User: What surface does this 83-residue minibinder cover on bacterial large ribosomal subunit protein uL29?

Target sequence: MKVKDMRALDSKGLQSKLDELLEQKFTLRMQIATGQQGNHAALRDAKRTIARVKTIMNEKVNEKVRGEA

Starting binder: SPGKRRELLEILRRAAAEAKTEAEQKAFEALRNFGKARFAGDPDADDQLEDLQDFRRMRGVKSPELDRLLRLVRREGDDDDDQ

Model: It covers a helical face where the target's nonpolar Leu22, Phe26 and Met30 lie between acidic Asp19 and Glu23 and basic Lys25, Arg29 and Lys47. The binder meets it with helices 2 and 3. All structures and outcomes here are computed predictions, not experimental measurements. Each step is compared with the template, the best design up to that point.

User: What does M58I in helix 3 do?

Model: M58I is predicted to boost binding and enters the template. Methionine rests against target Asp19 and Leu22, and isoleucine adds Glu23. Its stiffer, branched side chain may fit this patch more snugly.

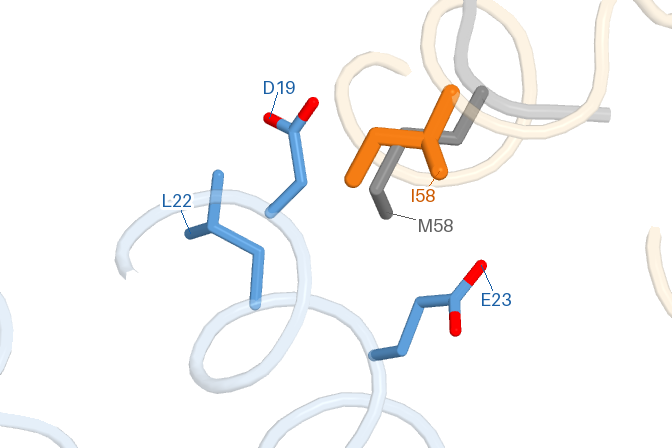
M58I is shown with the old side chain gray, the new one orange, and target Asp19, Leu22 and Glu23 blue. Only one of the repeated predictions is pictured each time, with dashes for its possible hydrogen bonds; some don't hold up in repeat predictions, and the text doesn't count them.

User: What about E29F in helix 2 with D47S in helix 3?

Model: The pair is predicted to diminish binding, so the template stands. Phenylalanine lies against target Met30 and Thr34, where glutamate only grazes Met30. Serine, however, trades aspartate's salt bridges to target Lys25, Arg29 and Lys47 for a hydrogen bond to Arg29. The lost charge pairing may outweigh the added packing, though the effects are not separated.

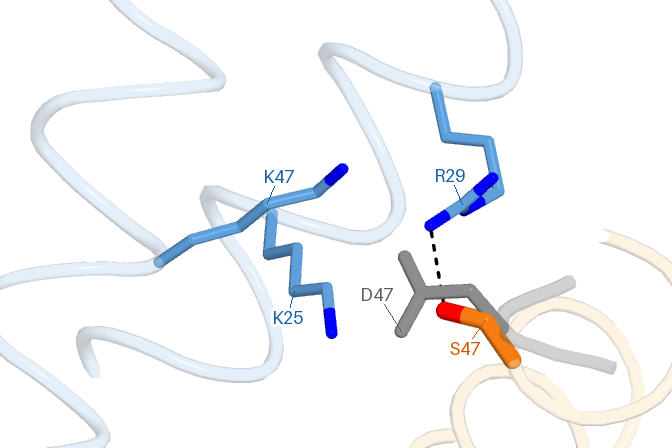
D47S is shown with target Lys25, Arg29 and Lys47.

User: How does N33Y in helix 2 fare?

Model: Predicted binding is about the same, and the substitution is not kept. Both side chains touch target Ala33, and a new contact between binder Ala30 and target Met30 brings no clear benefit.

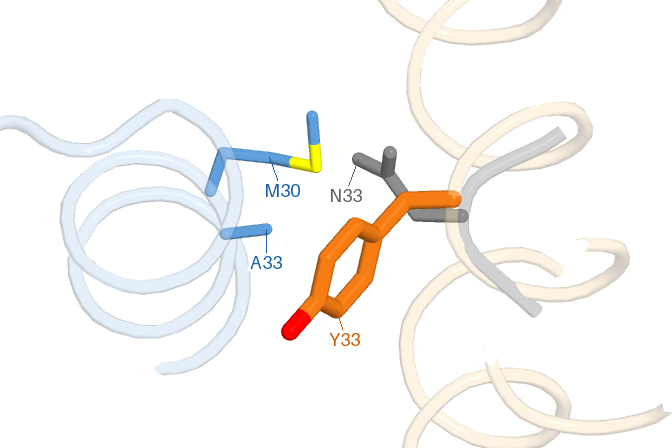
N33Y appears beside target Met30 and Ala33.

User: And D54Y with R57Y, both in helix 3?

Model: This variant is predicted to bind far more weakly and is dropped. In the template, binder Asp54 touches target Leu22, and binder Arg57 pairs with target Asp19. The variant cannot be placed reliably, so crowding by the rings and loss of the charge pair are only possible explanations.

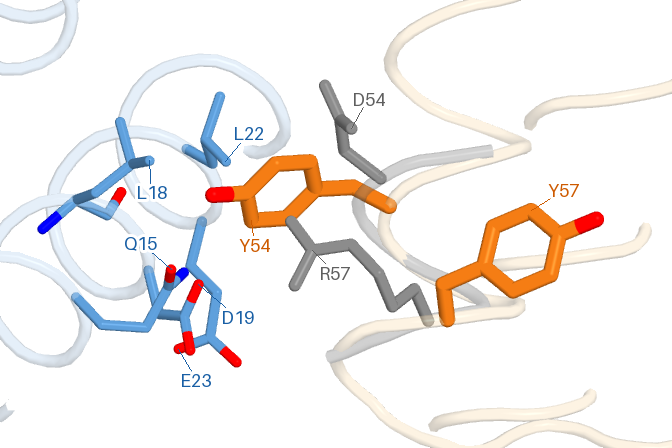
D54Y and R57Y are overlaid on the template's pose beside target Gln15, Leu18, Asp19, Leu22 and Glu23.

User: What happens with K26I in helix 2 plus D47Q?

Model: Together they are predicted to diminish binding sharply, and neither is kept. They replace binder Lys26, which leans on target Phe26, and binder Asp47, which pairs with the target's basic cluster. No dependable binding arrangement emerges to show which change matters more.

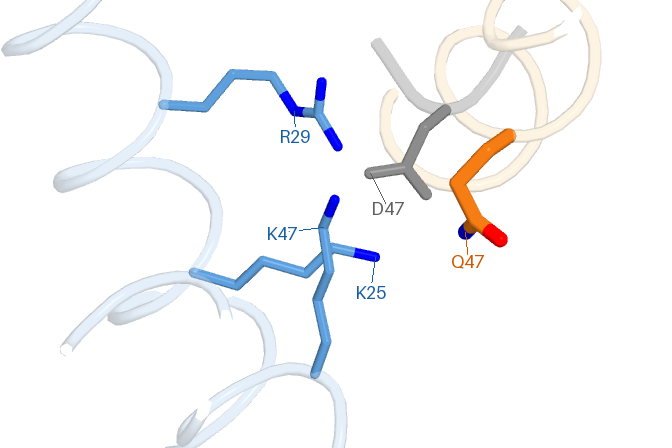
D47Q is drawn with target Lys25, Arg29 and Lys47.

User: What about D44E and R57M in helix 3?

Model: The design is predicted to bind more weakly, leaving the template unchanged. Either acid at binder position 44 pairs with target Arg29, but methionine loses arginine's salt bridge to target Asp19 and finds no stable partner. Bridges from binder Asp47 to target Lys25 and binder Glu50 to target Lys54 also disappear, so reduced charge pairing is a plausible cause.

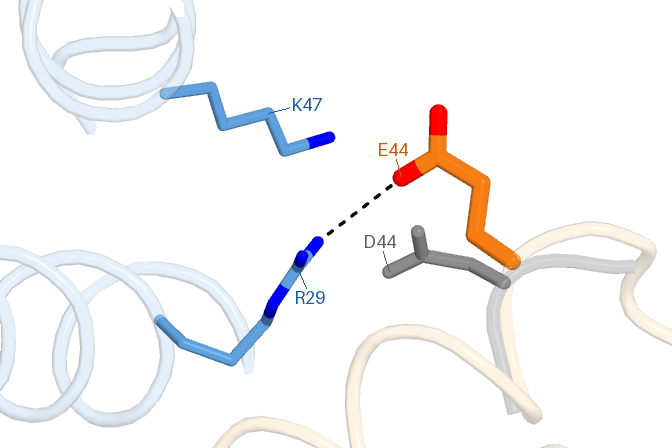
D44E is shown with target Arg29 and Lys47.

User: And Q48F with E50G, in the same helix?

Model: This step leaves predicted binding essentially unchanged and is not carried forward. Phenylalanine keeps glutamine's contact with target Arg29 and adds Ala33, while binder Asp51 gains target Phe26. Glycine gives up the bridge to target Lys54, binder Asp44 loses its bridge to target Arg29, and binder Asp47 loses those to target Lys25 and Lys47. The gains and losses may cancel.

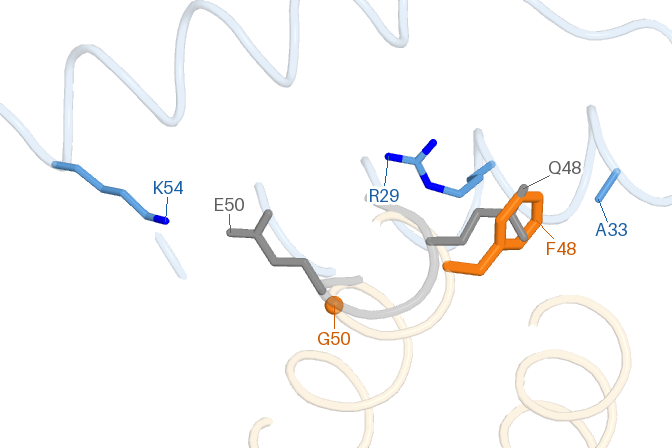
Q48F and E50G appear with target Arg29, Ala33 and Lys54.

User: What does D47N do alone?

Model: It is predicted to bind about as tightly, so aspartate stays. Asparagine still lies against target Arg29 but forms no salt bridges, and binder Glu50 loses target Lys54. New contacts from binder Asp51 to target Phe26 and binder Phe55 to target Glu23 may compensate. Lost charge at binder position 47 therefore seems insufficient to explain the serine and glutamine variants.

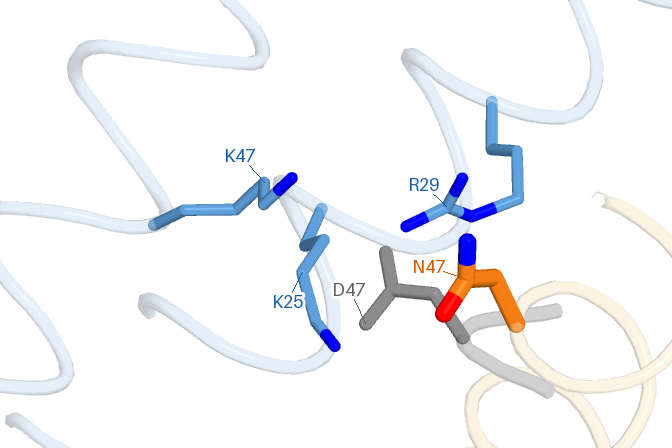
D47N is drawn beside target Lys25, Arg29 and Lys47.

User: How about R59K in helix 3?

Model: R59K makes little difference to predicted binding, and the template keeps arginine. Both side chains form a salt bridge with target Glu23, suggesting that either positive group serves.

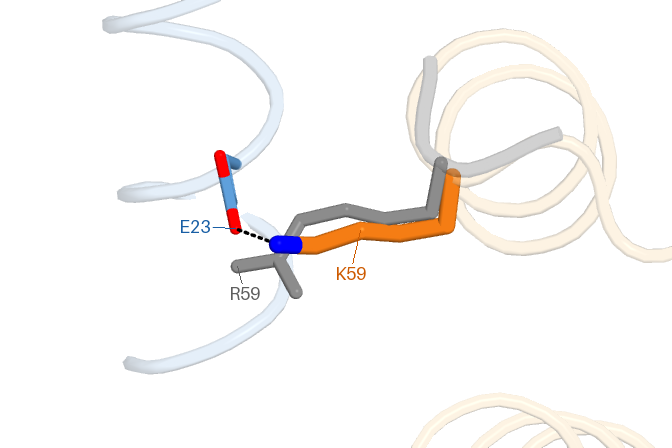
R59K is shown with target Glu23.

User: And F55L in helix 3?

Model: F55L is predicted to diminish binding greatly and is discarded. Binder Phe55 sits against target Phe26, whereas the leucine variant has no trustworthy placement. Leucine is also hydrophobic, so the ring's size or flat shape probably matters.

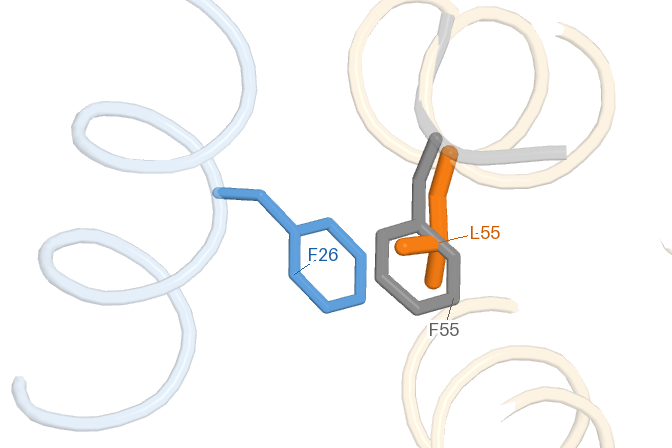
F55L is overlaid on the template's pose beside target Phe26.

User: What comes of D47Y with I58H?

Model: That combination is predicted to bind much more weakly and is set aside. It puts a bulky ring where aspartate meets the target's basic cluster, and a polar ring where isoleucine meets target Asp19, Leu22 and Glu23. Either could disturb the fit, but the modelled complex is too uncertain to tell.

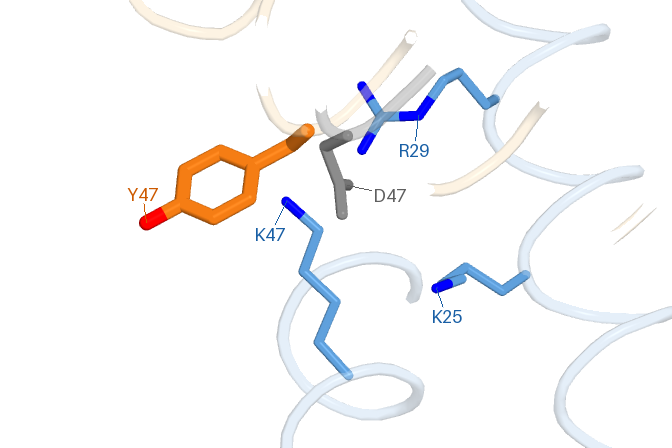
D47Y appears with target Lys25, Arg29 and Lys47.

User: What about D51Q and L52Y in helix 3?

Model: They are predicted to diminish binding severely, so the template holds. Binder Asp51 nestles against target Lys25 and Arg29 and forms salt bridges with them. Glutamine touches target Phe26 and Arg29, hydrogen bonding to the latter, but has no charge to pair. Binder Leu52 just brushes target Phe26, and tyrosine makes no lasting contact. The missing acid is a likely contributor, although tyrosine may also hurt.

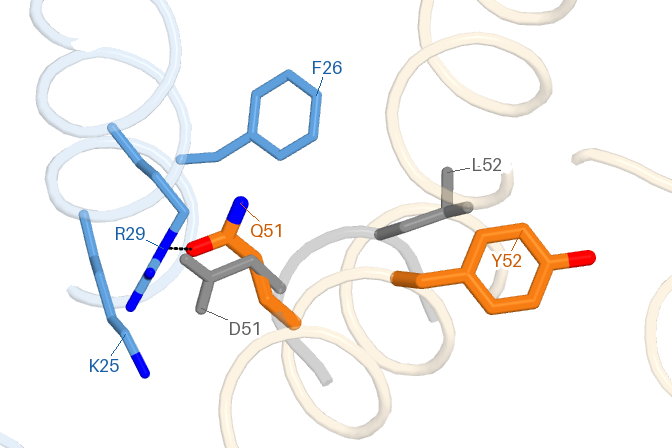
D51Q and L52Y are shown with target Lys25, Phe26 and Arg29.

User: And D51M with I58L?

Model: This design is predicted to bind far more weakly and is not kept. Methionine cannot form aspartate's bridges to target Lys25 and Arg29, and leucine changes the branching next to target Leu22. Without a reliable arrangement, the contacts cannot divide the blame.

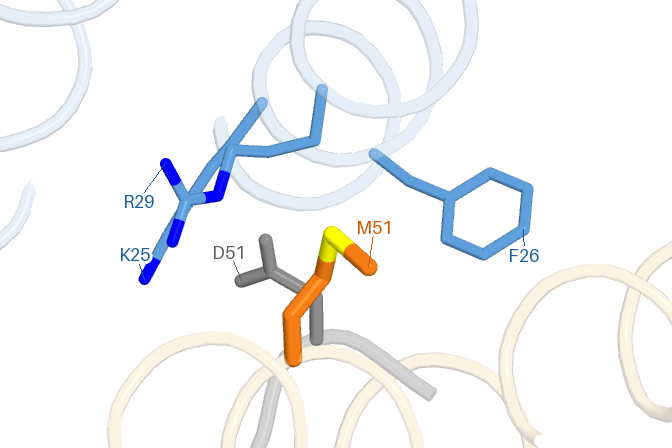
D51M is drawn with target Lys25, Phe26 and Arg29.

User: How do Q48M and D54N fare?

Model: They are predicted to boost binding, and both join the template. Binder position 48 still touches target Arg29, and position 54 still touches target Leu22, so the contacts do not explain the gain. Methionine may suit arginine's hydrocarbon stem, or a neutral amide may sit more comfortably than an acid beside leucine.

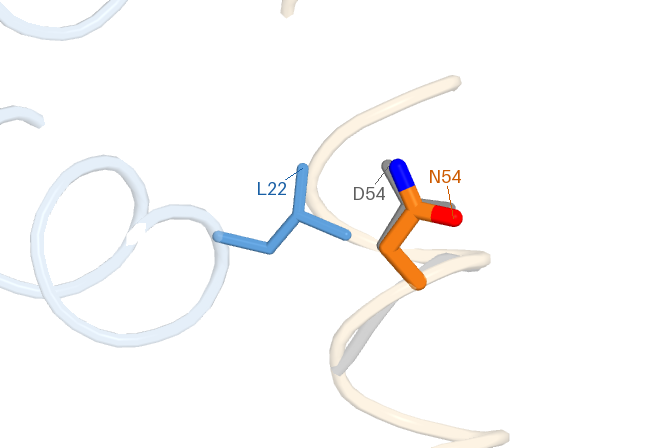
D54N appears beside target Leu22.

User: What happens when N33Y and D44E are combined?

Model: The result is predicted to bind more tightly and becomes the template. Asparagine only skims target Met30 and Ala33, while tyrosine settles against these and Thr34. Glutamate preserves the bridges to target Arg29 and Lys47. Binder Ala30 gains target Met30, and binder Phe34 gains target Phe26 and Arg29, though binder Lys26 leaves target Phe26. Broader helix 2 packing may help, but N33Y alone is neutral on the earlier template, so neither substitution earns sole credit.

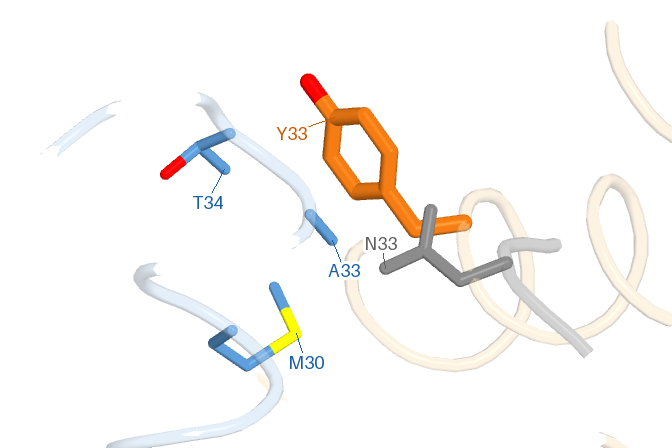
N33Y is shown with target Met30, Ala33 and Thr34.

User: What about Y33L with R59I?

Model: This step is predicted to diminish binding and is not adopted. Of tyrosine's target partners, leucine retains only Ala33, and isoleucine reduces the salt bridge with target Glu23 to a glancing contact. Binder Phe34 also loses target Phe26, Arg29 and Met30. These losses apparently outweigh contacts regained by binder Lys26, Asp47 and Ile58 with target Phe26, Lys47 and Leu22, respectively.

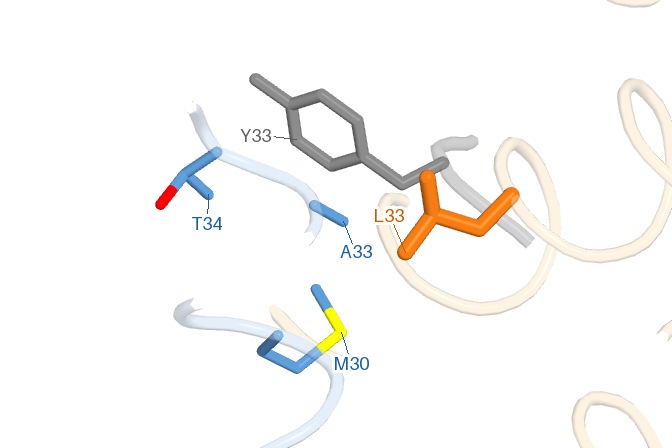
Y33L is drawn with target Met30, Ala33 and Thr34.

User: And D51V?

Model: With D51V the binder is predicted to bind much more weakly, so aspartate remains. The variant has no credible docked position. Valine cannot pair with target Lys25 and Arg29 as aspartate does, and a need for that acid would also fit the glutamine and methionine variants.

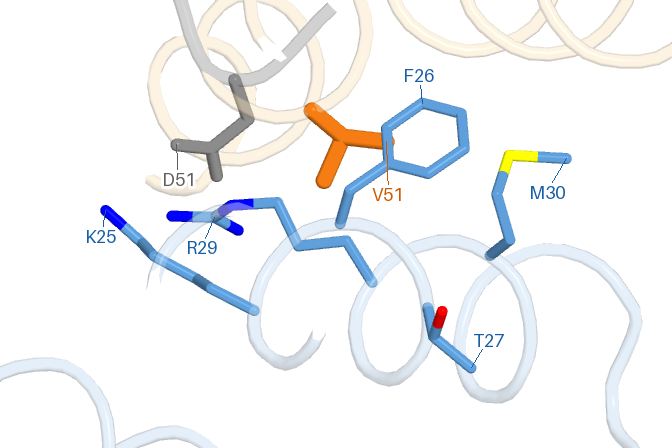
D51V is overlaid on the template's pose beside target Lys25, Phe26, Thr27, Arg29 and Met30.

User: Which design is best overall, and what does this target want from a binder?

Model: The best carries N33Y, D44E, Q48M, D54N and M58I. It is predicted to bind far more tightly than the start, with a confidently modelled interface.

Final binder: SPGKRRELLEILRRAAAEAKTEAEQKAFEALRYFGKARFAGDPEADDMLEDLQNFRRIRGVKSPELDRLLRLVRREGDDDDDQ

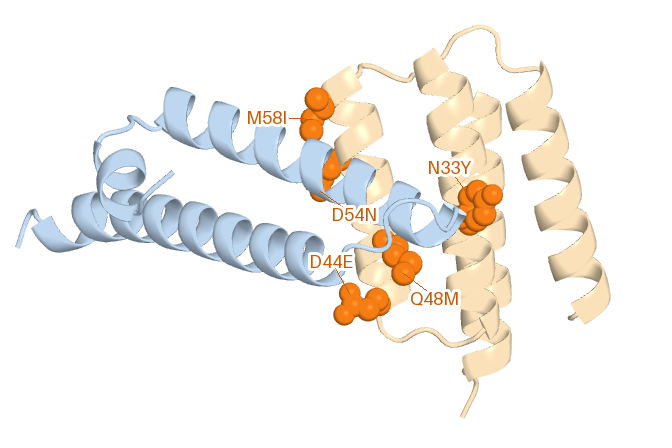
The final complex shows the target in pale blue and the binder in pale orange, with side chains that differ from the start as orange spheres.

The predictions most clearly favor an aspartate at binder position 51, against target Lys25 and Arg29, and a phenylalanine at 55, against target Phe26. Isoleucine at 58 is the only substitution shown to help by itself. Binder Met48 with Asn54, and Tyr33 with Glu44, are favored as pairs, with the tyrosine covering target Met30, Ala33 and Thr34.

Around this core, the predictions lean toward complementary charges: positive side chains at binder positions 57 and 59 for target Asp19 and Glu23, and acids at 44 and 47 for the basic cluster, although 47 tolerates asparagine. They argue against removing the acid at 51 or the ring at 55. Less certainly, since the evidence comes from paired substitutions, they disfavor rings at 47, 54, 57 and 58 and nonpolar replacements for the binder's Arg57 and Arg59.